Mutations in a minibinder against an archaeal 4'-phosphopantetheinyl transferase domain

The target was a 4'-phosphopantetheinyl transferase domain-containing protein from a Thorarchaeota archaeon.

Target sequence: MTDEASNGTGEMNLNVGVDIIDIDRFRGVKREAPFIKRTYSPRELDYCYGYSDPAPHLAATFAGKEAVVKSIGTKHGTLLGSIEILRNGDGAPYVCVNGVESDEIKVSLSHSRNHAVAVAATVSSLSKSGKEYIQGILDSNALELLPNE

Starting binder sequence: NTFRERLREMFEELMEDLEKGKAPKSAIESIDEAIKMLEKFVKKLDKEIEDNEEDKEELISLKVKVNFMIEFLKELKEAAKKKQ

A model of the two together, with the target as the first chain:
């Protein structure tokens, strides 16, 4: 409960990051483009390019990665490629860091035709009930705005 | 709604957790920055909704979701500032 004596990630790990991206920036971008290969994992690309129009999904994933980086609060070398924004069978997003699923970083993705919005929260200092609350709020928003294509 | 009631109960437990812990200045600043970004985006959406009849319903739906997140973050910020 009061075990904050962890590995030096800070005093209380409740940080929030937000990113907002214009989807137009991703239209027509090929899977083989250097930016794409440098930034996204193969699993992310399998998901995004599995859609007939990958642009909204590329943008939402990129916004998620940026929001997660902000929510971690690190200043040194957290690369976008080390953050994966993946989706469960229900379409709800989840976060992997360096290939390992994180229970402490939660993310919500939303988009319209032209905008992608991501909100991420690092919740490692919260009780189980507090983590469940944050997850429930983020899941609610993600599920309501995920389009079917 | 039973779902809303569960969220409210869990929210109250979250507030208790935050009141017991000290929220660092960087955490409060991160919430503030997130709120400012989303509020600026809502203003952009308002203008687009006014100017774009074809996407209006989709833009309104996004605005509702963004406003919901803003209100959540404001409540989170206030709870994080209290040290009781």
């Amino acid at each position: 409960m009061t075990d904050e004596a962890s590995n030096g990630t800070g005093e209380m790990n409740l940080n929030v990051g937000v990113d907002i991206i214009d989807i137009d920036r991703f239209r027509g971008v090929k899977r083989e483009a250097p930016f794409i290969k440098r930034t996204y994992s193969p699993r992310e690309l399998d998901y995004c390019y599995g859609y007939s129009d990958p642009a909204p999904h590329l943008a939402a994933t990129f916004a998620g990665k940026e929001a997660v980086v902000k929510s971690i609060g690190t200043k040194h070398g957290t690369l976008l490629g080390s953050i994966e924004i993946l989706r469960n069978g229900d379409g709800a997003p989840y976060v992997c860091v360096n290939g390992v699923e994180s229970d402490e970083i939660k993310v919500s993705l939303s988009h319209s035709r032209n905008h992608a919005v991501a909100v991420a929260a690092t919740v490692s200092s919260l009780s189980k009930s507090g983590k469940e609350y944050i997850q429930g709020i983020l899941d609610s928003n993600a599920l309501e705005l995920l389009p079917n294509e | 709604n039973t779902f809303r009631e569960r969220l409210r109960e869990m929210f109250e437990e979250l507030m208790e957790d935050l009141e017991k812990g000290k929220a660092p200045k960087s955490a409060i600043e991160s919430i503030d920055e997130a709120i400012k970004m989303l509020e600026k985006f809502v203003k952009k959406l308002d203008k687009e909704i006014e100017d774009n009849e074809e996407d209006k319903e989709e833009l309104i739906s996004l605005k509702v979701k963004v406003n919901f997140m803003i209100e959540f973050l404001k409540e989170l910020k206030e709870a994080a500032k209290k040290k009781q």

All structures and outcomes described here were predicted by a model, and none was measured experimentally.

1. The first variant combined Phe41Leu and Glu48Gln in the binder's second helix. Phe41 had rested against target Ile20, His115 and Val117, and Glu48 had hydrogen-bonded to His115. Predicted affinity fell sharply, and the starting design remained the incumbent. No reliable binding arrangement emerged. A smaller nonpolar side chain or an uncharged partner for the histidine could each have been responsible.

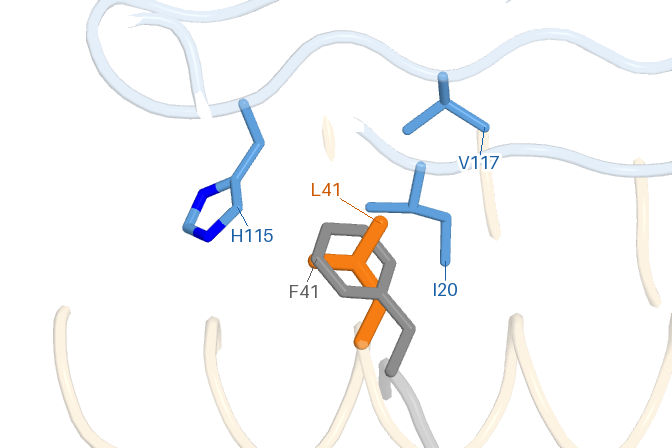
Phe41Leu beside target Ile20, His115 and Val117, with the old side chain gray, the new one orange and target residues blue. Only one of the repeated predictions is pictured each time, with dashes for its possible hydrogen bonds; the text counts only contacts that most of the models share.

2. Lys22Thr altered a loop residue that grazed target Met12, while Glu48Tyr replaced the hydrogen-bond partner of target His115. The variant was far inferior by the score and could not be placed with confidence. Both variants lacking Glu48 had thus fared badly, suggesting that its hydrogen bond mattered, although each carried another mutation.

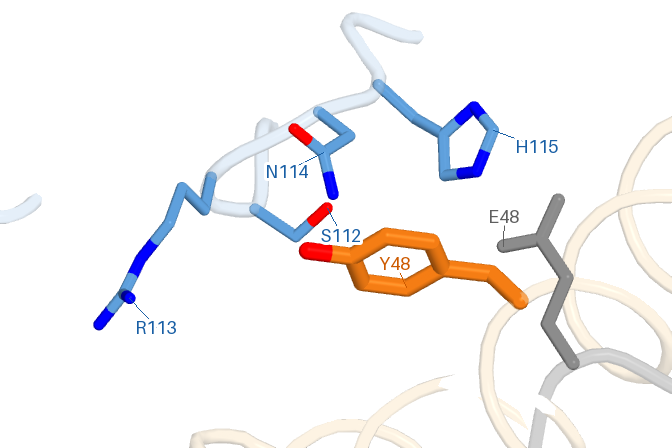
Glu48Tyr near target Ser112, Arg113, Asn114 and His115, with the variant laid onto the earlier pose.

3. Leu59His changed a third-helix residue in marginal contact with target Ser112 and His115. It was predicted to be tolerated, with no clear gain, and was not adopted. The histidine formed a hydrogen bond to target Ser112, which may merely have replaced bonds to water.

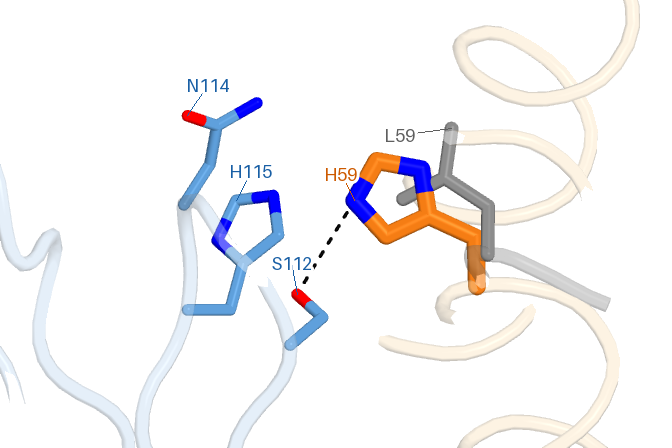
Leu59His beside target Ser112, Asn114 and His115.

4. Phe11Glu and Leu62Lys put charges where the binder had packed against target Tyr133 and Val117, respectively. The pair was predicted to be severely damaging, and the model found no dependable pose. Burying a charge against a hydrophobic surface is costly, which could apply to either mutation.

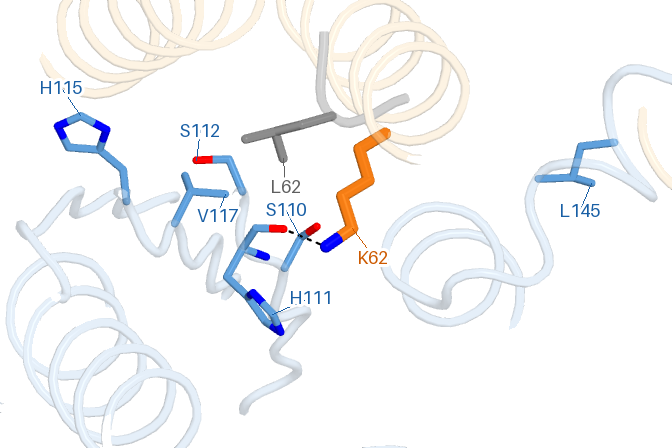
Leu62Lys among target Ser110, His111, Ser112, His115, Val117 and Leu145.

5. Pro24Met replaced a loop proline lying against target Met12, and Leu59Ile changed the leucine at the fringe of target Ser112 and His115. Predicted affinity rose, and this variant became the incumbent. Met24 only brushed target Glu11 and Met12, and Ile59 had no persistent contact, but the binder shifted. Its first helix lost contacts with target Glu132 and Tyr133; binder Phe3 now met target Ser110, and binder Met10 and Leu14 met target Lys106. The gain probably came from this repositioning and could not be assigned to either mutation.

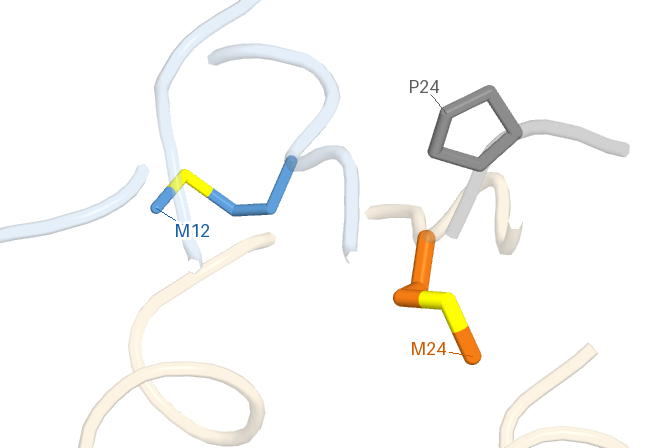
Pro24Met near target Met12, with the old binder laid onto the new pose.

6. Leu14Lys changed a first-helix residue packed against target Lys106 and Ala121, and Ala80Trp enlarged a third-helix residue that scarcely reached target Leu14. The variant was predicted to bind more weakly and was discarded. In a shifted pose, Lys14 formed a salt bridge with target Asp19, and Trp80 lay against target Met12, Asn13, Leu14 and Ile134. These contacts apparently did not compensate for those the first helix lost at target Lys106 and Ser110.

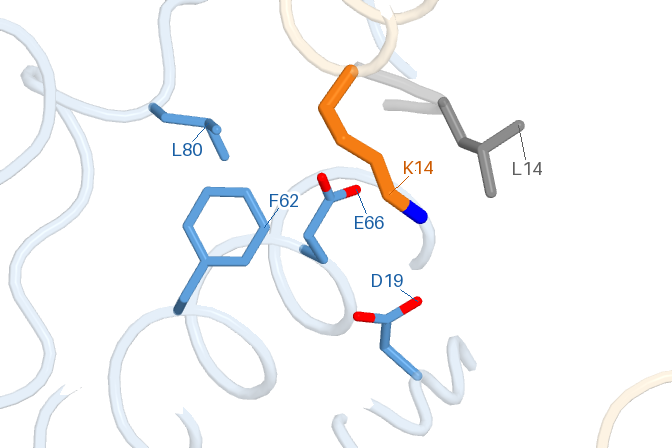
Leu14Lys among target Asp19, Phe62, Glu66 and Leu80, with the old binder laid onto the new pose.

7. Gly21Pro affected the loop between the first two helices, where glycine lightly touched target Gly10 and Met12. Predicted affinity fell steeply. The proline made no lasting contact, the pose moved, and binder Ala23 and Lys25 lost their backbone hydrogen bonds to target Met12. The turn probably needed a backbone conformation that comes easily to glycine.

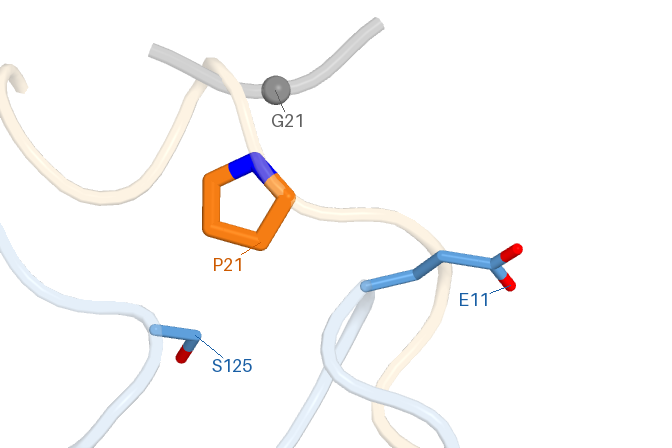
Gly21Pro near target Glu11 and Ser125, with the old binder laid onto the new pose.

8. Arg6Met replaced a first-helix arginine that hydrogen-bonded to the backbone of target Asp90 and leaned on target Ala92. The variant proved far inferior by the score, with no well-defined pose. Methionine is long and flexible but lacks the charged, hydrogen-donating tip, which had likely anchored this end of the helix.

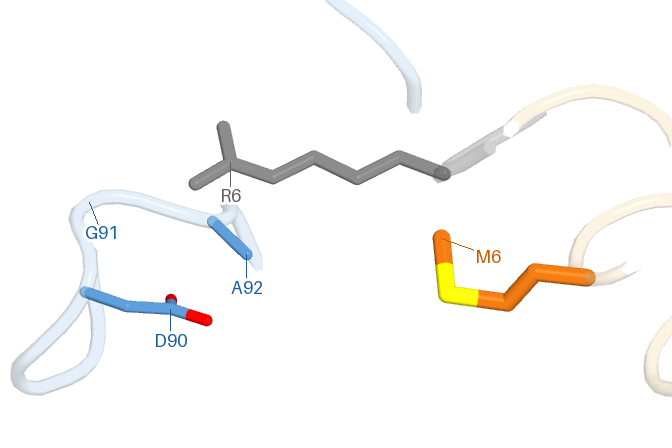
Arg6Met near target Asp90, Gly91 and Ala92, with the variant laid onto the earlier pose.

9. Met10Asp and Lys65Ser shortened two side chains, the first packed on target Lys106 and Val107 and the second on target Ser110. Together they were predicted to be damaging. The binder moved, placing Asp10 against target Ser129 and Tyr133 and near the like charge of target Glu132, while Ser65 hydrogen-bonded to target Ser110. Lost packing along the strand and charge repulsion were both plausible causes.

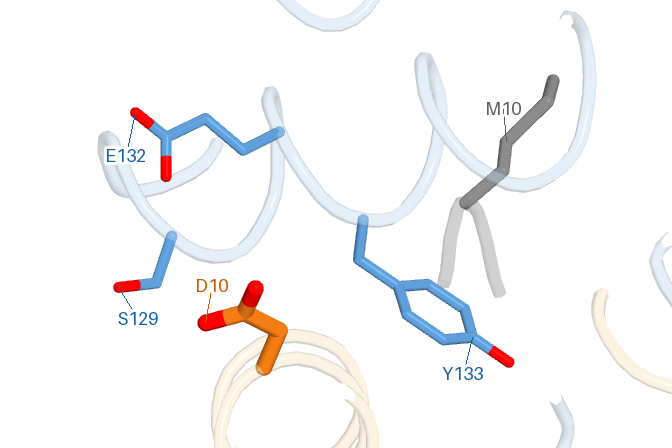
Met10Asp near target Ser129, Glu132 and Tyr133, with the old binder laid onto the new pose.

10. Lys20Tyr changed a loop residue with no regular target contact, and Ala34Val enlarged a second-helix residue facing target Val18. Much weaker binding was predicted. Tyr20 grazed target Thr9, and Val34 touched both target Val16 and Val18. However, binder Ala27 lost a backbone hydrogen bond to target Leu14, and binder Met37 lost target Ile20. The branched valine may have wedged the helix away from the strand, though it was not tested alone.

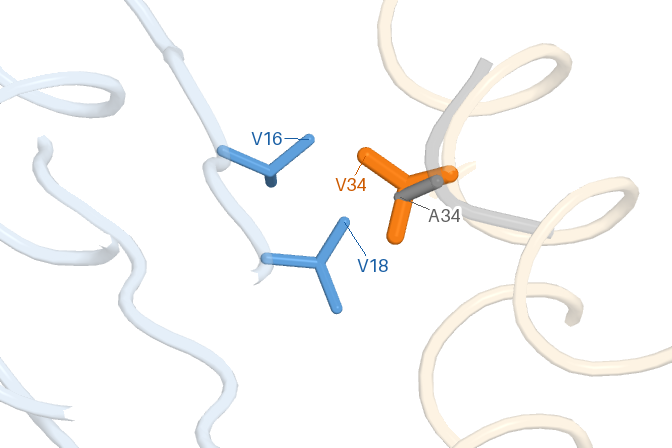
Ala34Val beside target Val16 and Val18.

11. Asp17Ile replaced a first-helix aspartate lying against target Val123, and Phe68Tyr changed a third-helix residue without stable target contact. The variant was predicted to bind more tightly and became the incumbent. Ile17 kept the contact with Val123, while Tyr68 remained unengaged. A nonpolar neighbor should suit valine better than a carboxylate does, making Ile17 the likelier contributor, but the two mutations were not separated.

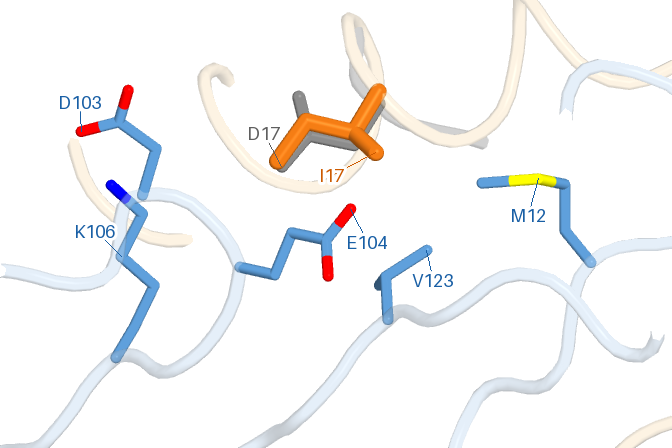
Asp17Ile among target Met12, Asp103, Glu104, Lys106 and Val123.

12. Arg6Ile removed the arginine, which in this incumbent made both a salt bridge and a backbone hydrogen bond with target Asp90, besides touching target Ala92. Predicted affinity fell. Isoleucine retained only the Ala92 contact. As with methionine, nonpolar packing seemed unable to replace the polar interactions.

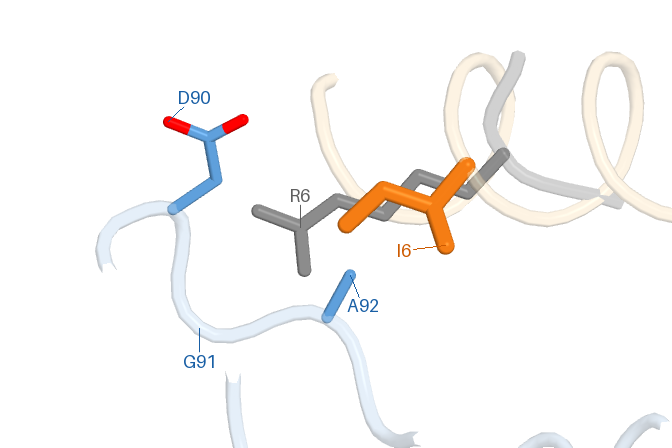
Arg6Ile beside target Asp90, Gly91 and Ala92.

13. Ile31Thr changed a second-helix residue packed on target Val16, and Phe72Ile changed a third-helix residue that just reached target Val119. By the score, the variant was inferior. Thr31 still met Val16, Ile72 had no consistent contact, and the loop's backbone bonds to target Met12 were rearranged. A smaller, more polar residue may have covered the valine less well, or losing the aromatic ring may have loosened the binder's own packing.

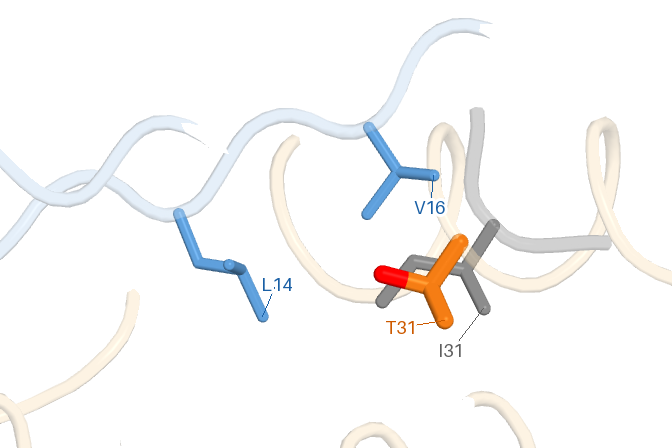
Ile31Thr beside target Leu14 and Val16.

14. Met24Lys altered the loop methionine, which by then rested on target Leu14. The mutation was predicted to be advantageous and was carried forward in a new incumbent. Lys24 made only a glancing contact with target Asn13, and binder residues 22, 23 and 25 lost backbone hydrogen bonds to target Gly10 or Met12. The contacts did not explain the gain.

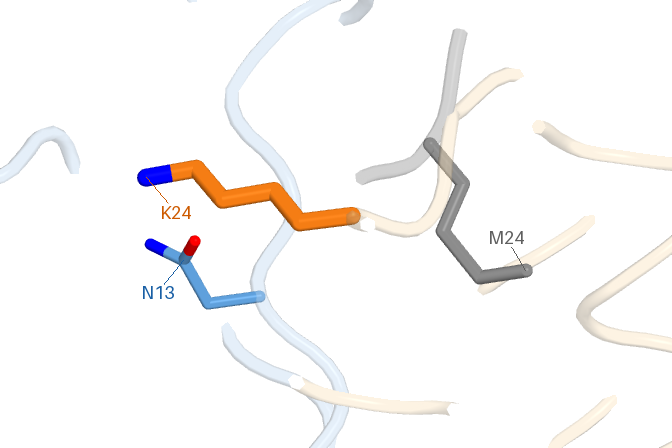
Met24Lys near target Asn13, with the old binder laid onto the new pose.

15. Glu16Asp shortened a first-helix side chain that had no sustained target contact. Predicted affinity was essentially unchanged, and the incumbent was retained. Aspartate preserved the charge and likewise stayed clear of the target, consistent with a position outside the interface.

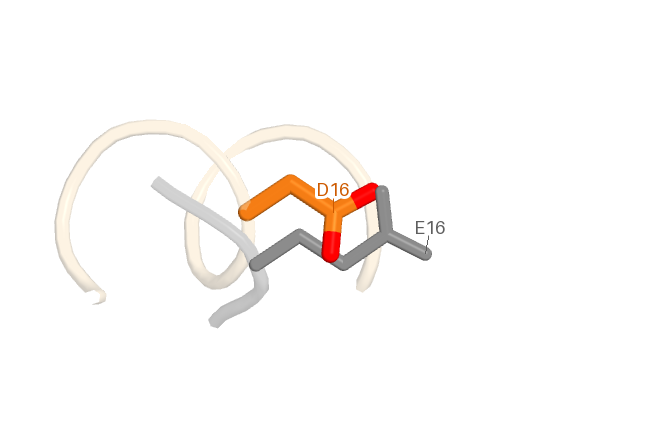
Glu16Asp, with no target residue close enough to be drawn.

16. Leu7Phe enlarged a first-helix residue that skimmed target Ser108, and Ala34Leu enlarged the alanine facing target Val18. The combination was predicted to be strongly damaging. Phe7 packed on target Ser108 and Val119, and Leu34 on target Val16 and Val18, but the pose shifted. Binder Arg6 lost its backbone hydrogen bond to target Asp90, and binder Glu13 lost its packing on target Lys106. Extra bulk at either site probably displaced the helices.

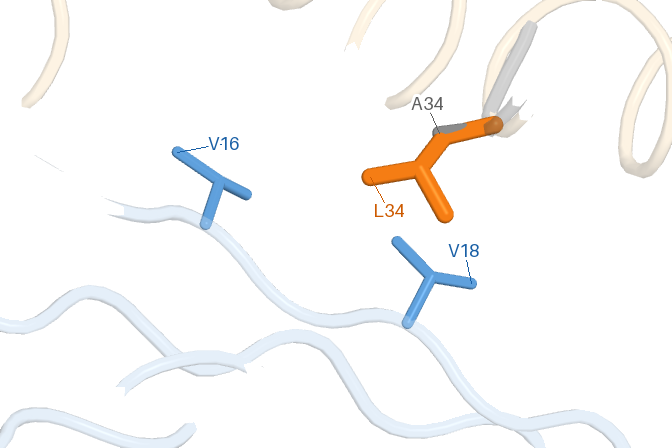
Ala34Leu beside target Val16 and Val18, with the old binder laid onto the new pose.

17. Val66Ala and Ala80Gln changed third-helix residues in slight contact with target Val117 and Leu14, respectively. The variant was predicted to bind more weakly. Ala66 no longer engaged the target, Gln80 packed on target Leu14, and binder Met37 lost target Ile20. Other contacts were gained, so the cause was unclear, although trimming the valine may have left a gap.

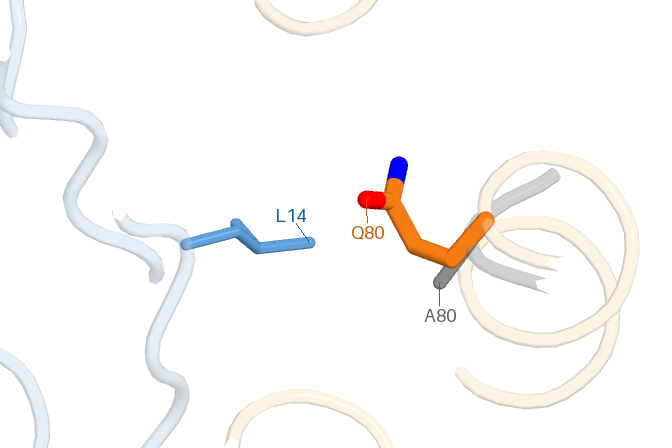
Ala80Gln beside target Leu14.

18. Ser30Asn replaced a second-helix serine at the edge of target Val16, and Ala34Pro again changed the alanine against target Val18. The result was inferior by the score. Asn30 had no stable contact, Pro34 touched target Val16 and Val18, and binder Ala27 lost its packing on target Leu14. Proline cannot donate a backbone hydrogen bond and may have distorted the helix.

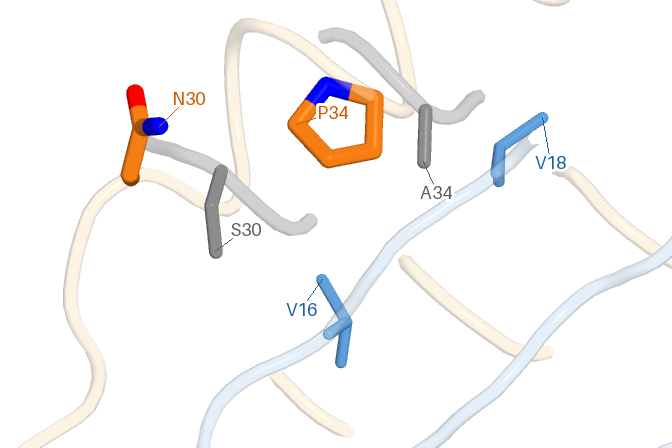
Ala34Pro and Ser30Asn near target Val16 and Val18.

19. Leu7Ile and Gly21Ala changed residues in light contact with target Ser108 and Met12, respectively. Predicted affinity fell, and the incumbent stood. Both new side chains packed more closely on those partners, yet binder Met37 lost target Ile20. Given the result with proline, a preference for glycine in the turn was plausible, though isoleucine may also have contributed.

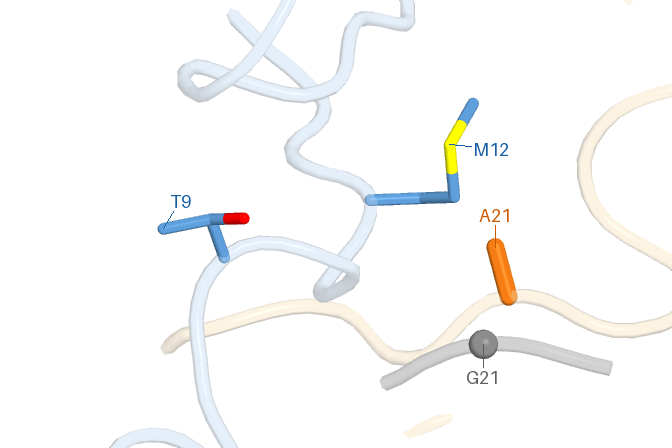
Gly21Ala near target Thr9 and Met12.

The best design overall was variant 14, which differed from the start by Asp17Ile, Pro24Lys, Leu59Ile and Phe68Tyr. It was far superior to the starting design by the score, and its interface was predicted with confidence.

Final binder sequence: NTFRERLREMFEELMEILEKGKAKKSAIESIDEAIKMLEKFVKKLDKEIEDNEEDKEEIISLKVKVNYMIEFLKELKEAAKKKQ

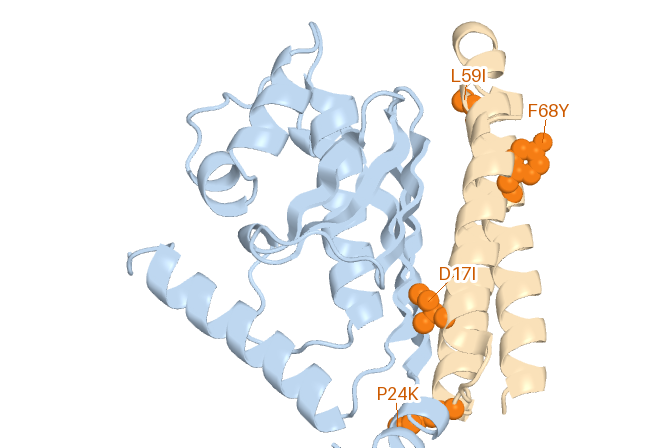
The final complex, with the target pale blue, the binder pale orange and side chains that differ from the start as orange spheres.

The predictions favored nonpolar side chains covering the target's strands. Binder Ala27, Ile31, Ala34, Met37, Leu38 and Phe41 followed target Leu14, Val16, Val18 and Ile20. Binder Leu62, Met69, Leu73 and Leu76 added packing on target residues 108 to 112, Val117, Val119, Val16 and Leu14. In the first helix, binder Phe3 met target Ser110, while Met10, Leu14, Ile17 and Leu18 covered the patch around target Lys106 and Val123.

Around this surface, the predictions favored complementary polar groups, most clearly binder Arg6 against target Asp90. Binder Glu48 hydrogen-bonded to target His115, and binder Glu13 and Glu58 formed salt bridges with target Lys106 and Arg113, although these last two were never mutated. Binder positions 16 and 59 accepted the changes tried, and the loop did better with glycine at 21 and lysine at 24.

The predictions disfavored a nonpolar residue at binder position 6 and proline at 21. On the weaker evidence of paired mutations, they also argued against replacing binder Ala34 or Glu48 and against putting charges at nonpolar packing positions such as 10, 14 and 62. Added contacts were a poor guide, since larger side chains often gained them while predicted affinity fell.